The target was a DUF1090 domain-containing protein from Pseudomonadaceae, although the sequence used may be only one domain of it. The site combined a hydrophobic N-terminal helix, the loop after it, and more polar, heavily charged helices further along the chain.

Target sequence: MSKTLLVALLLAMPVQAQTPAGGQETCADKEQRITERLQQAEAADNQQQVRGLSKALQEMRANCSEAGLAAERGQRIGESEAEVEERRDELAEAIRKGDQEKIDKREGKLAEALKELGEARAE

Starting design, an 86-residue helical minibinder: SPEEEERERLLRSIRRALERLYSGERISRAFKRELMDILNQAIRILLADVSPELVSQVKAKIREAVRRRDAEALIQILELFEEVAQ

Predicted structure:
Amino acid sequence: MSKTLLVALLLAMPVQAQTPAGGQETCADKEQRITERLQQAEAADNQQQVRGLSKALQEMRANCSEAGLAAERGQRIGESEAEVEERRDELAEAIRKGDQEKIDKREGKLAEALKELGEARAE
Amino acid sequence: SPEEEERERLLRSIRRALERLYSGERISRAFKRELMDILNQAIRILLADVSPELVSQVKAKIREAVRRRDAEALIQILELFEEVAQ
Repeated sequence: MSKTLLVALLLAMPVQAQTPAGGQETCADKEQRITERLQQAEAADNQQQVRGLSKALQEMRANCSEAGLAAERGQRIGESEAEVEERRDELAEAIRKGDQEKIDKREGKLAEALKELGEARAE
Repeated sequence: SPEEEERERLLRSIRRALERLYSGERISRAFKRELMDILNQAIRILLADVSPELVSQVKAKIREAVRRRDAEALIQILELFEEVAQ
């Protein structure tokens, strides 16, 4: 594929917002979803996607455990918590310096971090 | 060569990211940062000889796809870069 064609295809691509996936996903749920996508890739004769999905399925079967999924959720929560704490520290510094423009910016960033933490806890 | 080594590392990173997206991994804030890093490297390595105007438009498209957490767009973007990098 030429680089000119690559750029044209990239620029023509639509981008859509996605809603967060809800609920706790089990290992069986993941296997079913990957299998369904693999069937779709096979039906479309998309060999690159078939290869990647087959590998994802193999790795999921070999490595997925309910304890591992729980650990990943906990790690995600912890990372979100750390982000909130960092945003709070930055806001506190901006307030101490009296920099109203930075205060407004840091408040926005803190609000976004709190939203992501709430989403991580709800999963 | 160092350049081919870098291209091969990029290709491996793209493939690992595709596997995560194929499996439906949630696009967390950390994953967004990983995706931006990979895609910035892809632009630098694979689009080095493309005009700055077009590169700027590609960067804007990529930033939008990552900001929106659009897994299908990100899959398509990464698959296109993978094909060029092979």

All structures here were computed, and each gain, loss or tie in binding was a prediction, not a measurement.

At the start, the binder's third and fourth helices lay against the target's Leu6, Val7, Leu10, Leu11, Met13 and Val15. Its first helix met the target around Gly52 and Lys55, and its Arg29 reached the target's Glu83. Each mutant was made from the current lead, initially this design, and compared with it. Edits always refer to binder residues.

The first mutant combined Glu19 to Asp with Glu79 to Asp, and was predicted to bind worse. Glu19, in the first helix, had formed a salt bridge with the target's Lys55, while Glu79, in the fourth, only grazed the target's Gln49. Aspartate keeps the charge but has less reach and suits helices less well. Either could have mattered, but the mutant had no reliable pose to inspect.

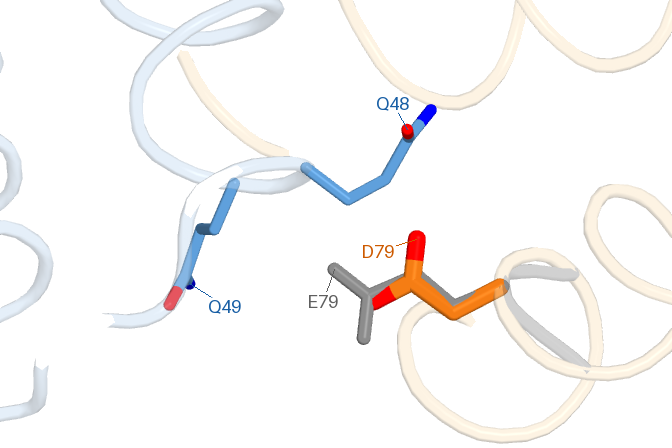
Glu79 to Asp near the target's Gln48 and Gln49, with the mutant overlaid on the earlier pose; close-ups show old side chains in gray, new ones in orange and target residues in blue. Dashes in these pictures mark polar contacts in a single prediction; some don't hold up in repeat predictions, and the text doesn't count them.

Gln57 to Phe with Asp70 to Ser left predicted binding about the same. In the third helix, Phe57 rested on the target's Leu11 as the glutamine had. The loop residue Asp70 had touched the target's Val15 and hydrogen-bonded to the backbone of Gln16, whereas serine only brushed Gln16. New contacts elsewhere, including the binder's Ala73 against the target's Val15, may have compensated. Neither edit was kept.

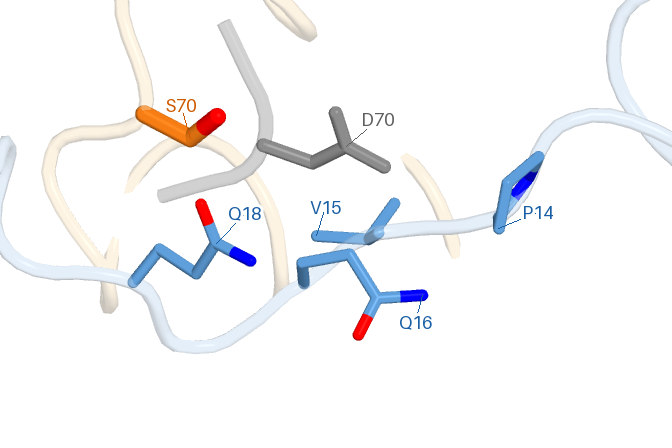
Asp70 to Ser beside the target's loop residues Pro14, Val15, Gln16 and Gln18.

With Ile75 to Asp, the design was predicted to bind worse. This fourth-helix isoleucine had made only glancing contact with the target's Arg37. An acid near an arginine might seem attractive, but no dependable pose emerged. Possibly the isoleucine supported the binder's own packing, which a short, charged side chain would do poorly.

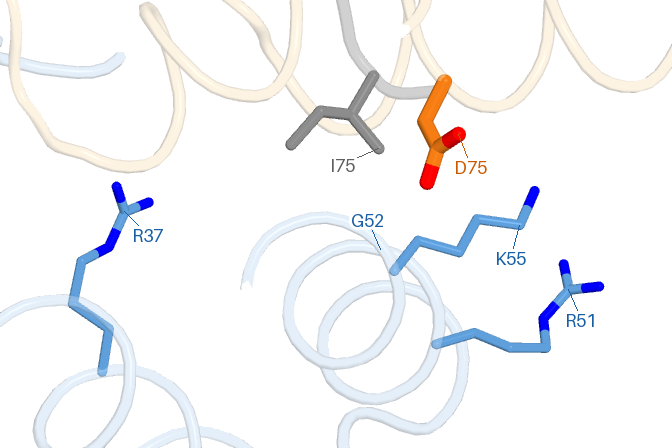
Ile75 to Asp, with the target's Arg37, Arg51, Gly52 and Lys55.

Next came Arg68 to His and Glu82 to Pro, which together made little difference to predicted binding. At the end of the third helix, histidine retained the arginine's contacts with the target's Val15 and Ala17 but not Gln16. Pro82 gave up a hydrogen bond to the target's Gln48, while the binder's Leu47 and Asp49 both gained packing on the target's Lys3. Proline usually disrupts helices, so perhaps it was tolerated because it sat near the chain's end. The current lead stayed.

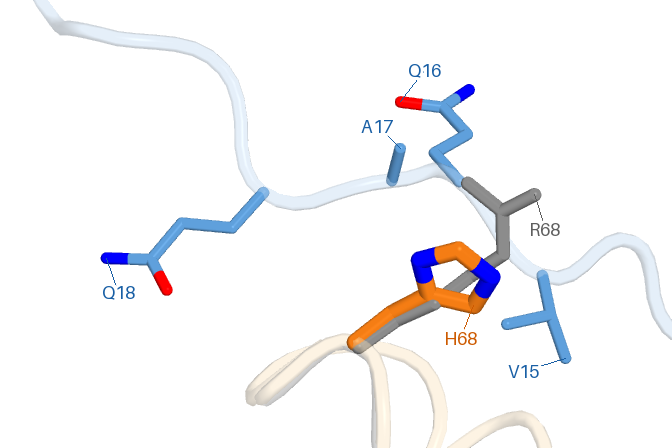
Arg68 to His beside the target's Val15, Gln16, Ala17 and Gln18, with the old binder overlaid on the new pose.

Glu79 to His, on its own, was predicted to bind worse. The glutamate's marginal contact with the target's Gln49 did not explain this, and the mutant could not be placed with confidence. Since the earlier aspartate had also been part of a poorer design, glutamate's combination of length and charge may have suited this position.

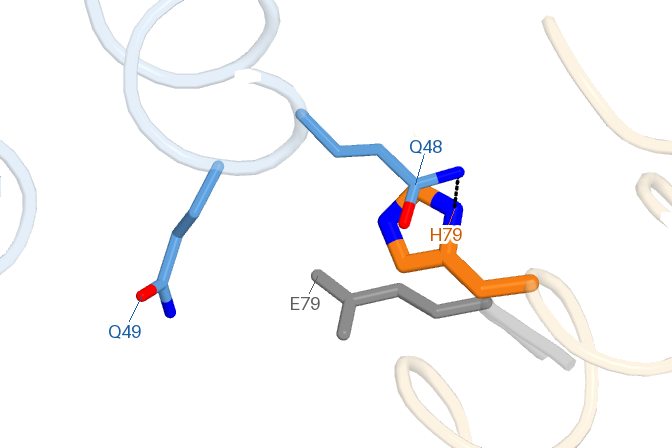
Glu79 to His near the target's Gln48 and Gln49.

Pairing Ala30 to Arg with Glu82 to His gave essentially unchanged predicted binding. Ala30, in the second helix, had no consistent contact, and arginine reached out to form a salt bridge with the target's Glu79. His82 preserved the hydrogen bond to the target's Gln48. An exposed salt bridge competes with water and often adds little, which may have applied here. The pair was not retained.

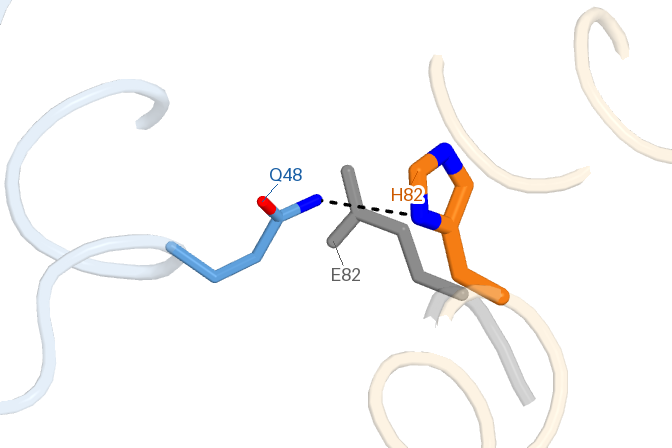
Glu82 to His next to the target's Gln48.

The mutant carrying Glu83 to Leu was predicted to bind better. Both side chains, near the end of the fourth helix, lay against the target's Met1, but leucine offered that methionine a nonpolar partner in place of a charge, a plausible source of the gain. The binder's Leu80 lost touch with Met1, while its Val84, Tyr22 and Arg15 picked up the target's Lys3, Arg37 and Gln48, respectively. This became the current lead.

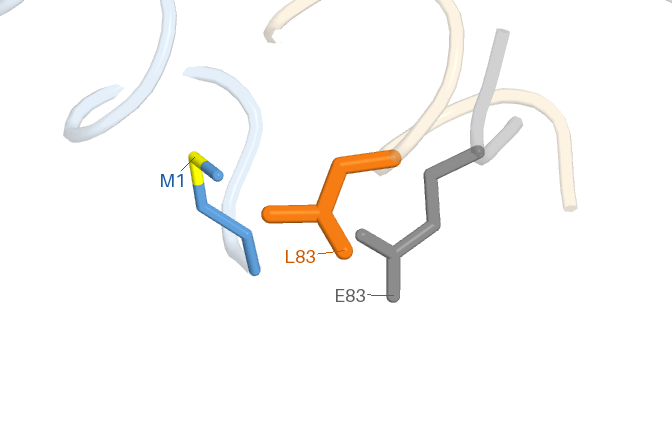
Glu83 to Leu against the target's Met1.

Arg67 to Leu together with Leu80 to Ala was predicted to bind worse. Removing Arg67 from the third helix relieved a close approach to the target's like-charged Lys115, though leucine found no lasting contact. Leu80 had covered the target's Leu6, Leu9 and Leu10, and alanine reached only Leu6. The binder's Val58 also lost the target's Leu10. Thinner hydrophobic packing was the likelier cause, although the edits were not separated.

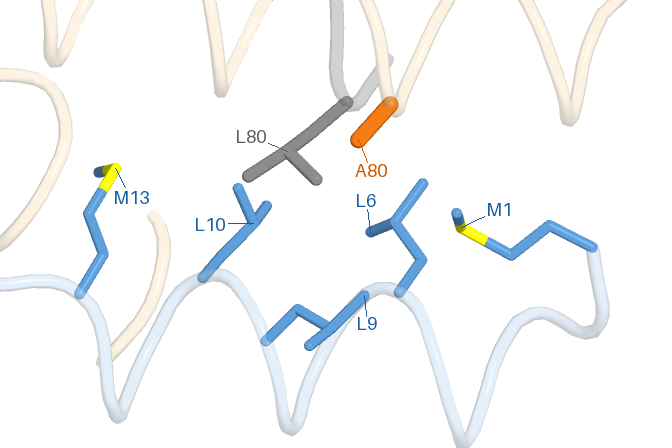
Leu80 to Ala facing the target's Met1, Leu6, Leu9, Leu10 and Met13.

Worse binding was predicted for Lys61 to His. From the third helix, lysine had lain along the target's Leu11 and hydrogen-bonded to the backbone of Leu11 and Met13, where the target's first helix ends. Histidine bonded to Leu10 and Met13 instead, and still touched Leu11 as well as Val15. However, the binder's Val58 lost the target's Leu10, and its Glu64 lost Val15. A flexible, positive side chain probably fitted the exposed carbonyls at this helix end better than a short, rigid ring.

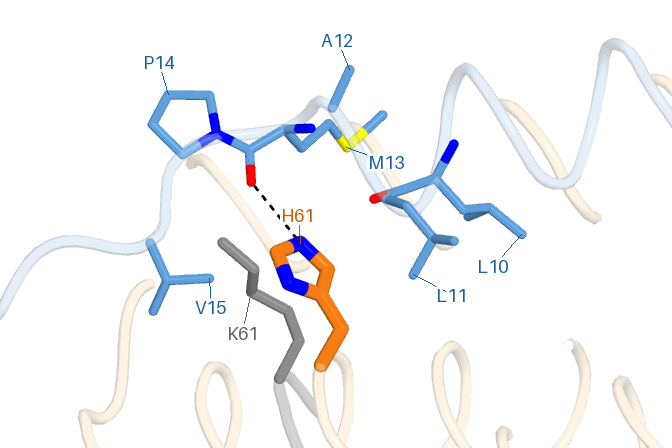
Lys61 to His beside the target's Leu10 through Val15.

After Tyr22 to Glu, the design was predicted to bind far worse. This first-helix tyrosine had packed against the target's Arg37, Gly52 and Leu53, and without it no convincing pose was found. Glycine leaves room on a helix surface for a flat ring to settle, and glutamate presumably could not replace that fit, even with an arginine nearby.

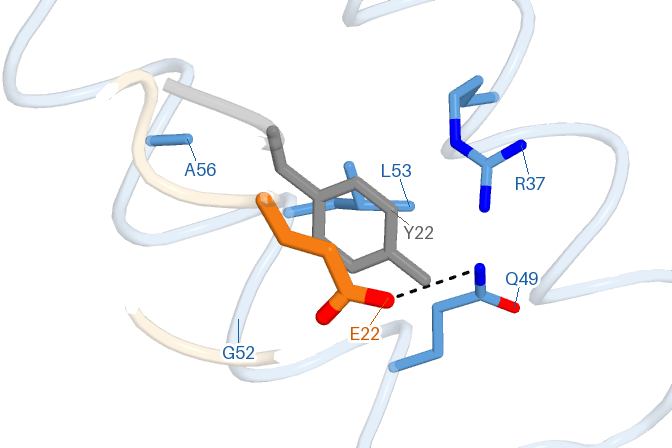
Tyr22 to Glu among the target's Arg37, Gln49, Gly52, Leu53 and Ala56.

Lys61 to Gly plus Glu64 to Tyr was predicted to bind far worse. Glycine lost the lysine's hydrogen bonds to the target backbone and its packing on Leu11, leaving only a faint contact with Val15. The binder's Gln57 also came off the target's Leu11. Tyr64 simply sat on the target's Val15, as glutamate had. Losing the lysine seemed the stronger explanation, and glycine may also have loosened the third helix.

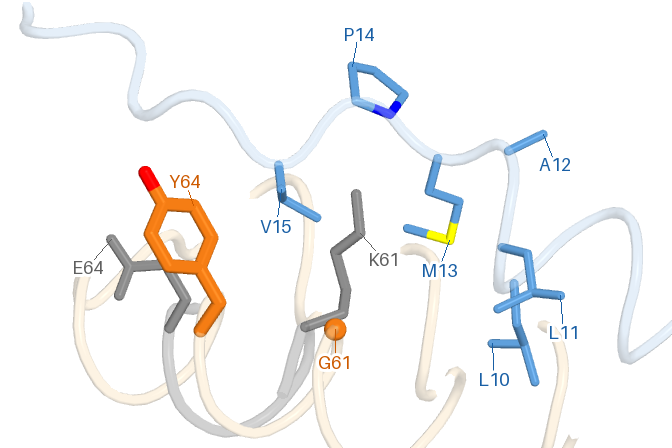
Lys61 to Gly and Glu64 to Tyr along the target's Leu10 through Val15.

For Tyr22 to Arg with Lys61 to Gln, the prediction was much worse binding. The mutant had no trustworthy pose. It lacked both the ring that had rested on the target's Gly52 and Leu53 and the amine that had bonded to the backbone of Leu11 and Met13. Arg22 might also have been repelled by the target's Arg37, but the blame could not be divided between the edits.

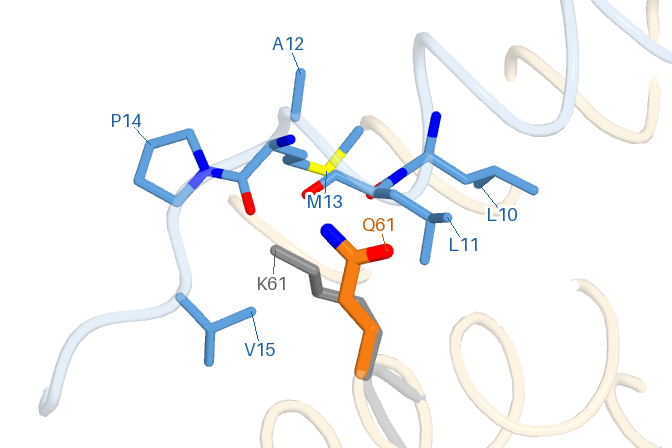
Lys61 to Gln near the target's Leu10 through Val15, with the mutant overlaid on the earlier pose.

Arg29 to Tyr, again with Lys61 to Gln, was predicted to bind far worse. Arg29, in the second helix, had formed a salt bridge with the target's Glu83, which tyrosine cannot do. Glutamine can donate hydrogen bonds but lacks lysine's charge and some of its reach. No reliable pose remained, so the contribution of each was uncertain, though every mutant that replaced Lys61 had fared worse.

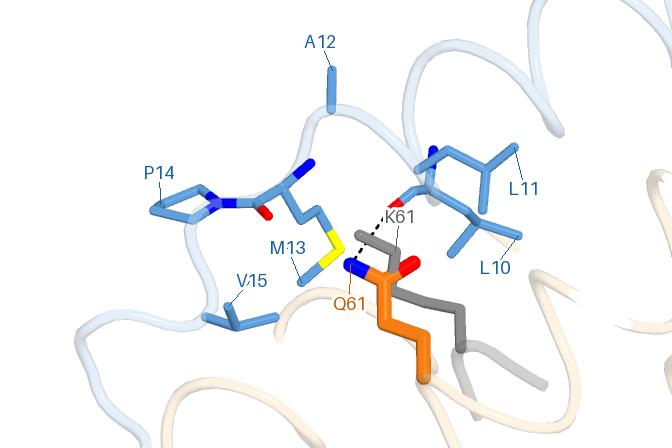
Lys61 to Gln, shown with the target's Leu10 through Val15.

The combination of Arg26 to Tyr and Ala73 to Leu was predicted to bind better. In the loop after the first helix, Arg26 had touched the target's Glu72 and like-charged Arg76. Tyrosine kept those contacts without the charge, extended to the target's Gln75 and Glu79, and hydrogen-bonded to the latter. In the fourth helix, Leu73 packed on the target's Met13 and Val15, which alanine had hardly reached. The binder's Arg29 also switched its salt bridge from the target's Glu83 to Glu86. Either edit could have helped, and both passed into the current lead.

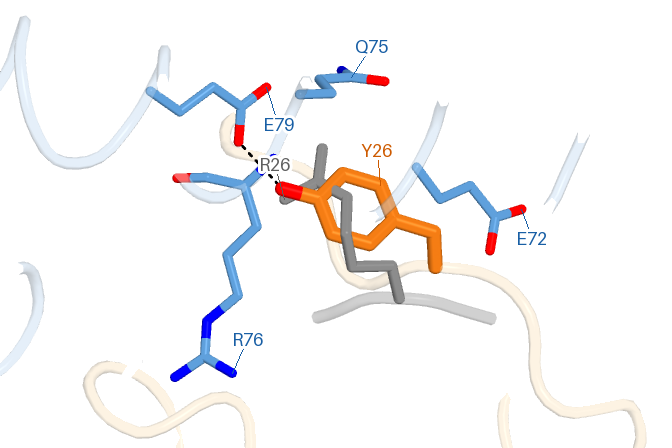
Arg26 to Tyr against the target's Glu72, Gln75, Arg76 and Glu79.

Better binding was predicted for Ser23 to Gly with Leu46 to Val. Ser23, in the first helix, had packed on the target's Ala56, while glycine only skimmed Lys30, Ile34 and Ala56. Val46, in the second helix, kept the backbone hydrogen bond to the target's Lys3. These contacts did not explain the gain. The smaller residues may have let the binder settle differently, since its Tyr22, Glu64 and Leu80 regained the target's Gln49, Val15 and Met1, respectively, though other contacts were lost. Both edits were carried forward.

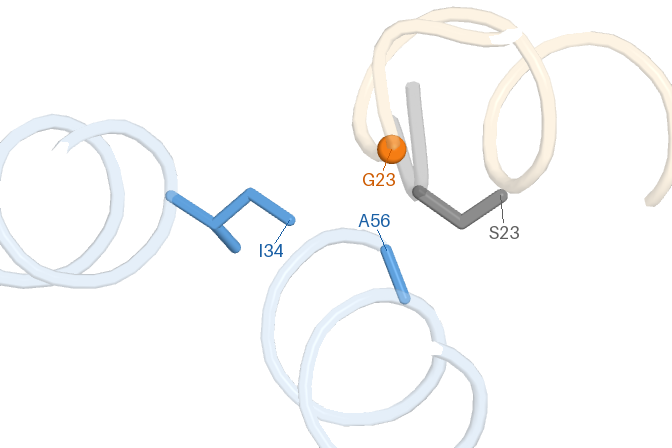
Ser23 to Gly near the target's Ile34 and Ala56.

Tyr26 to Pro was predicted to bind far worse. Proline touched only the target's Glu72, giving up the packing on Gln75, Arg76 and Glu79 and the hydrogen bond to Glu79. The binder's Arg69 also lost its salt bridge to that glutamate. The position seemed to need a large side chain spanning the target helix, and proline may additionally have constrained the loop.

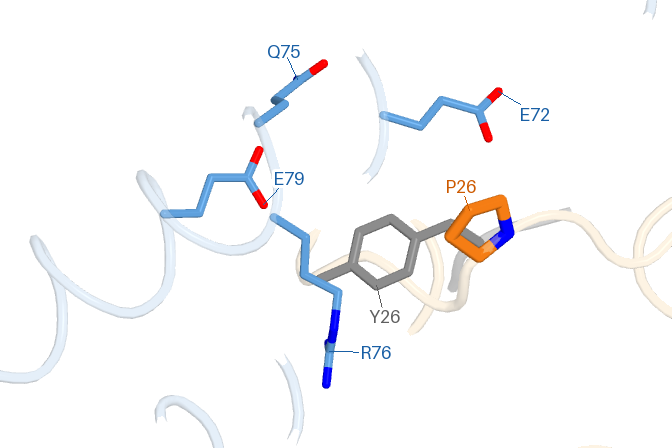
Tyr26 to Pro beside the target's Glu72, Gln75, Arg76 and Glu79.

The best design overall therefore carried Ser23 to Gly, Arg26 to Tyr, Leu46 to Val, Ala73 to Leu and Glu83 to Leu. It was predicted to bind far better than the starting design, with a confidently modelled interface.

Final sequence: SPEEEERERLLRSIRRALERLYGGEYISRAFKRELMDILNQAIRIVLADVSPELVSQVKAKIREAVRRRDAELLIQILELFELVAQ

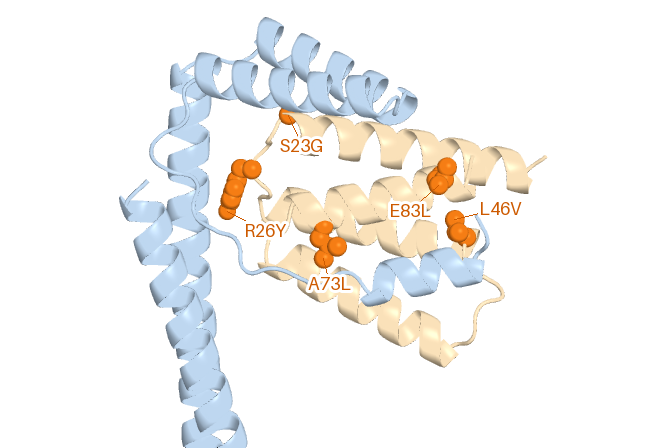
The final complex, with the target in pale blue, the binder in pale orange and side chains that differ from the start as orange spheres.

For this target, the predictions favored substantial nonpolar side chains along the N-terminal helix and loop: the binder's Leu83 on the target's Met1, Leu80 on Leu6, Leu9 and Leu10, and Leu73 on Met13 and Val15. Of these, only Leu83 was tested alone. They also favored the binder's Lys61 at the backbone ending that helix, Tyr22 over the target's Gly52 and Leu53, and Tyr26 across the target's Glu72 to Glu79 stretch. Binder positions 57, 68, 70 and 82 appeared more forgiving, and an added salt bridge from position 30 brought no evident benefit. The changes to avoid in the binder, by these predictions, were replacing Lys61 or Glu79, putting a charge at 22 or 75, placing proline at 26, and probably shrinking Leu80.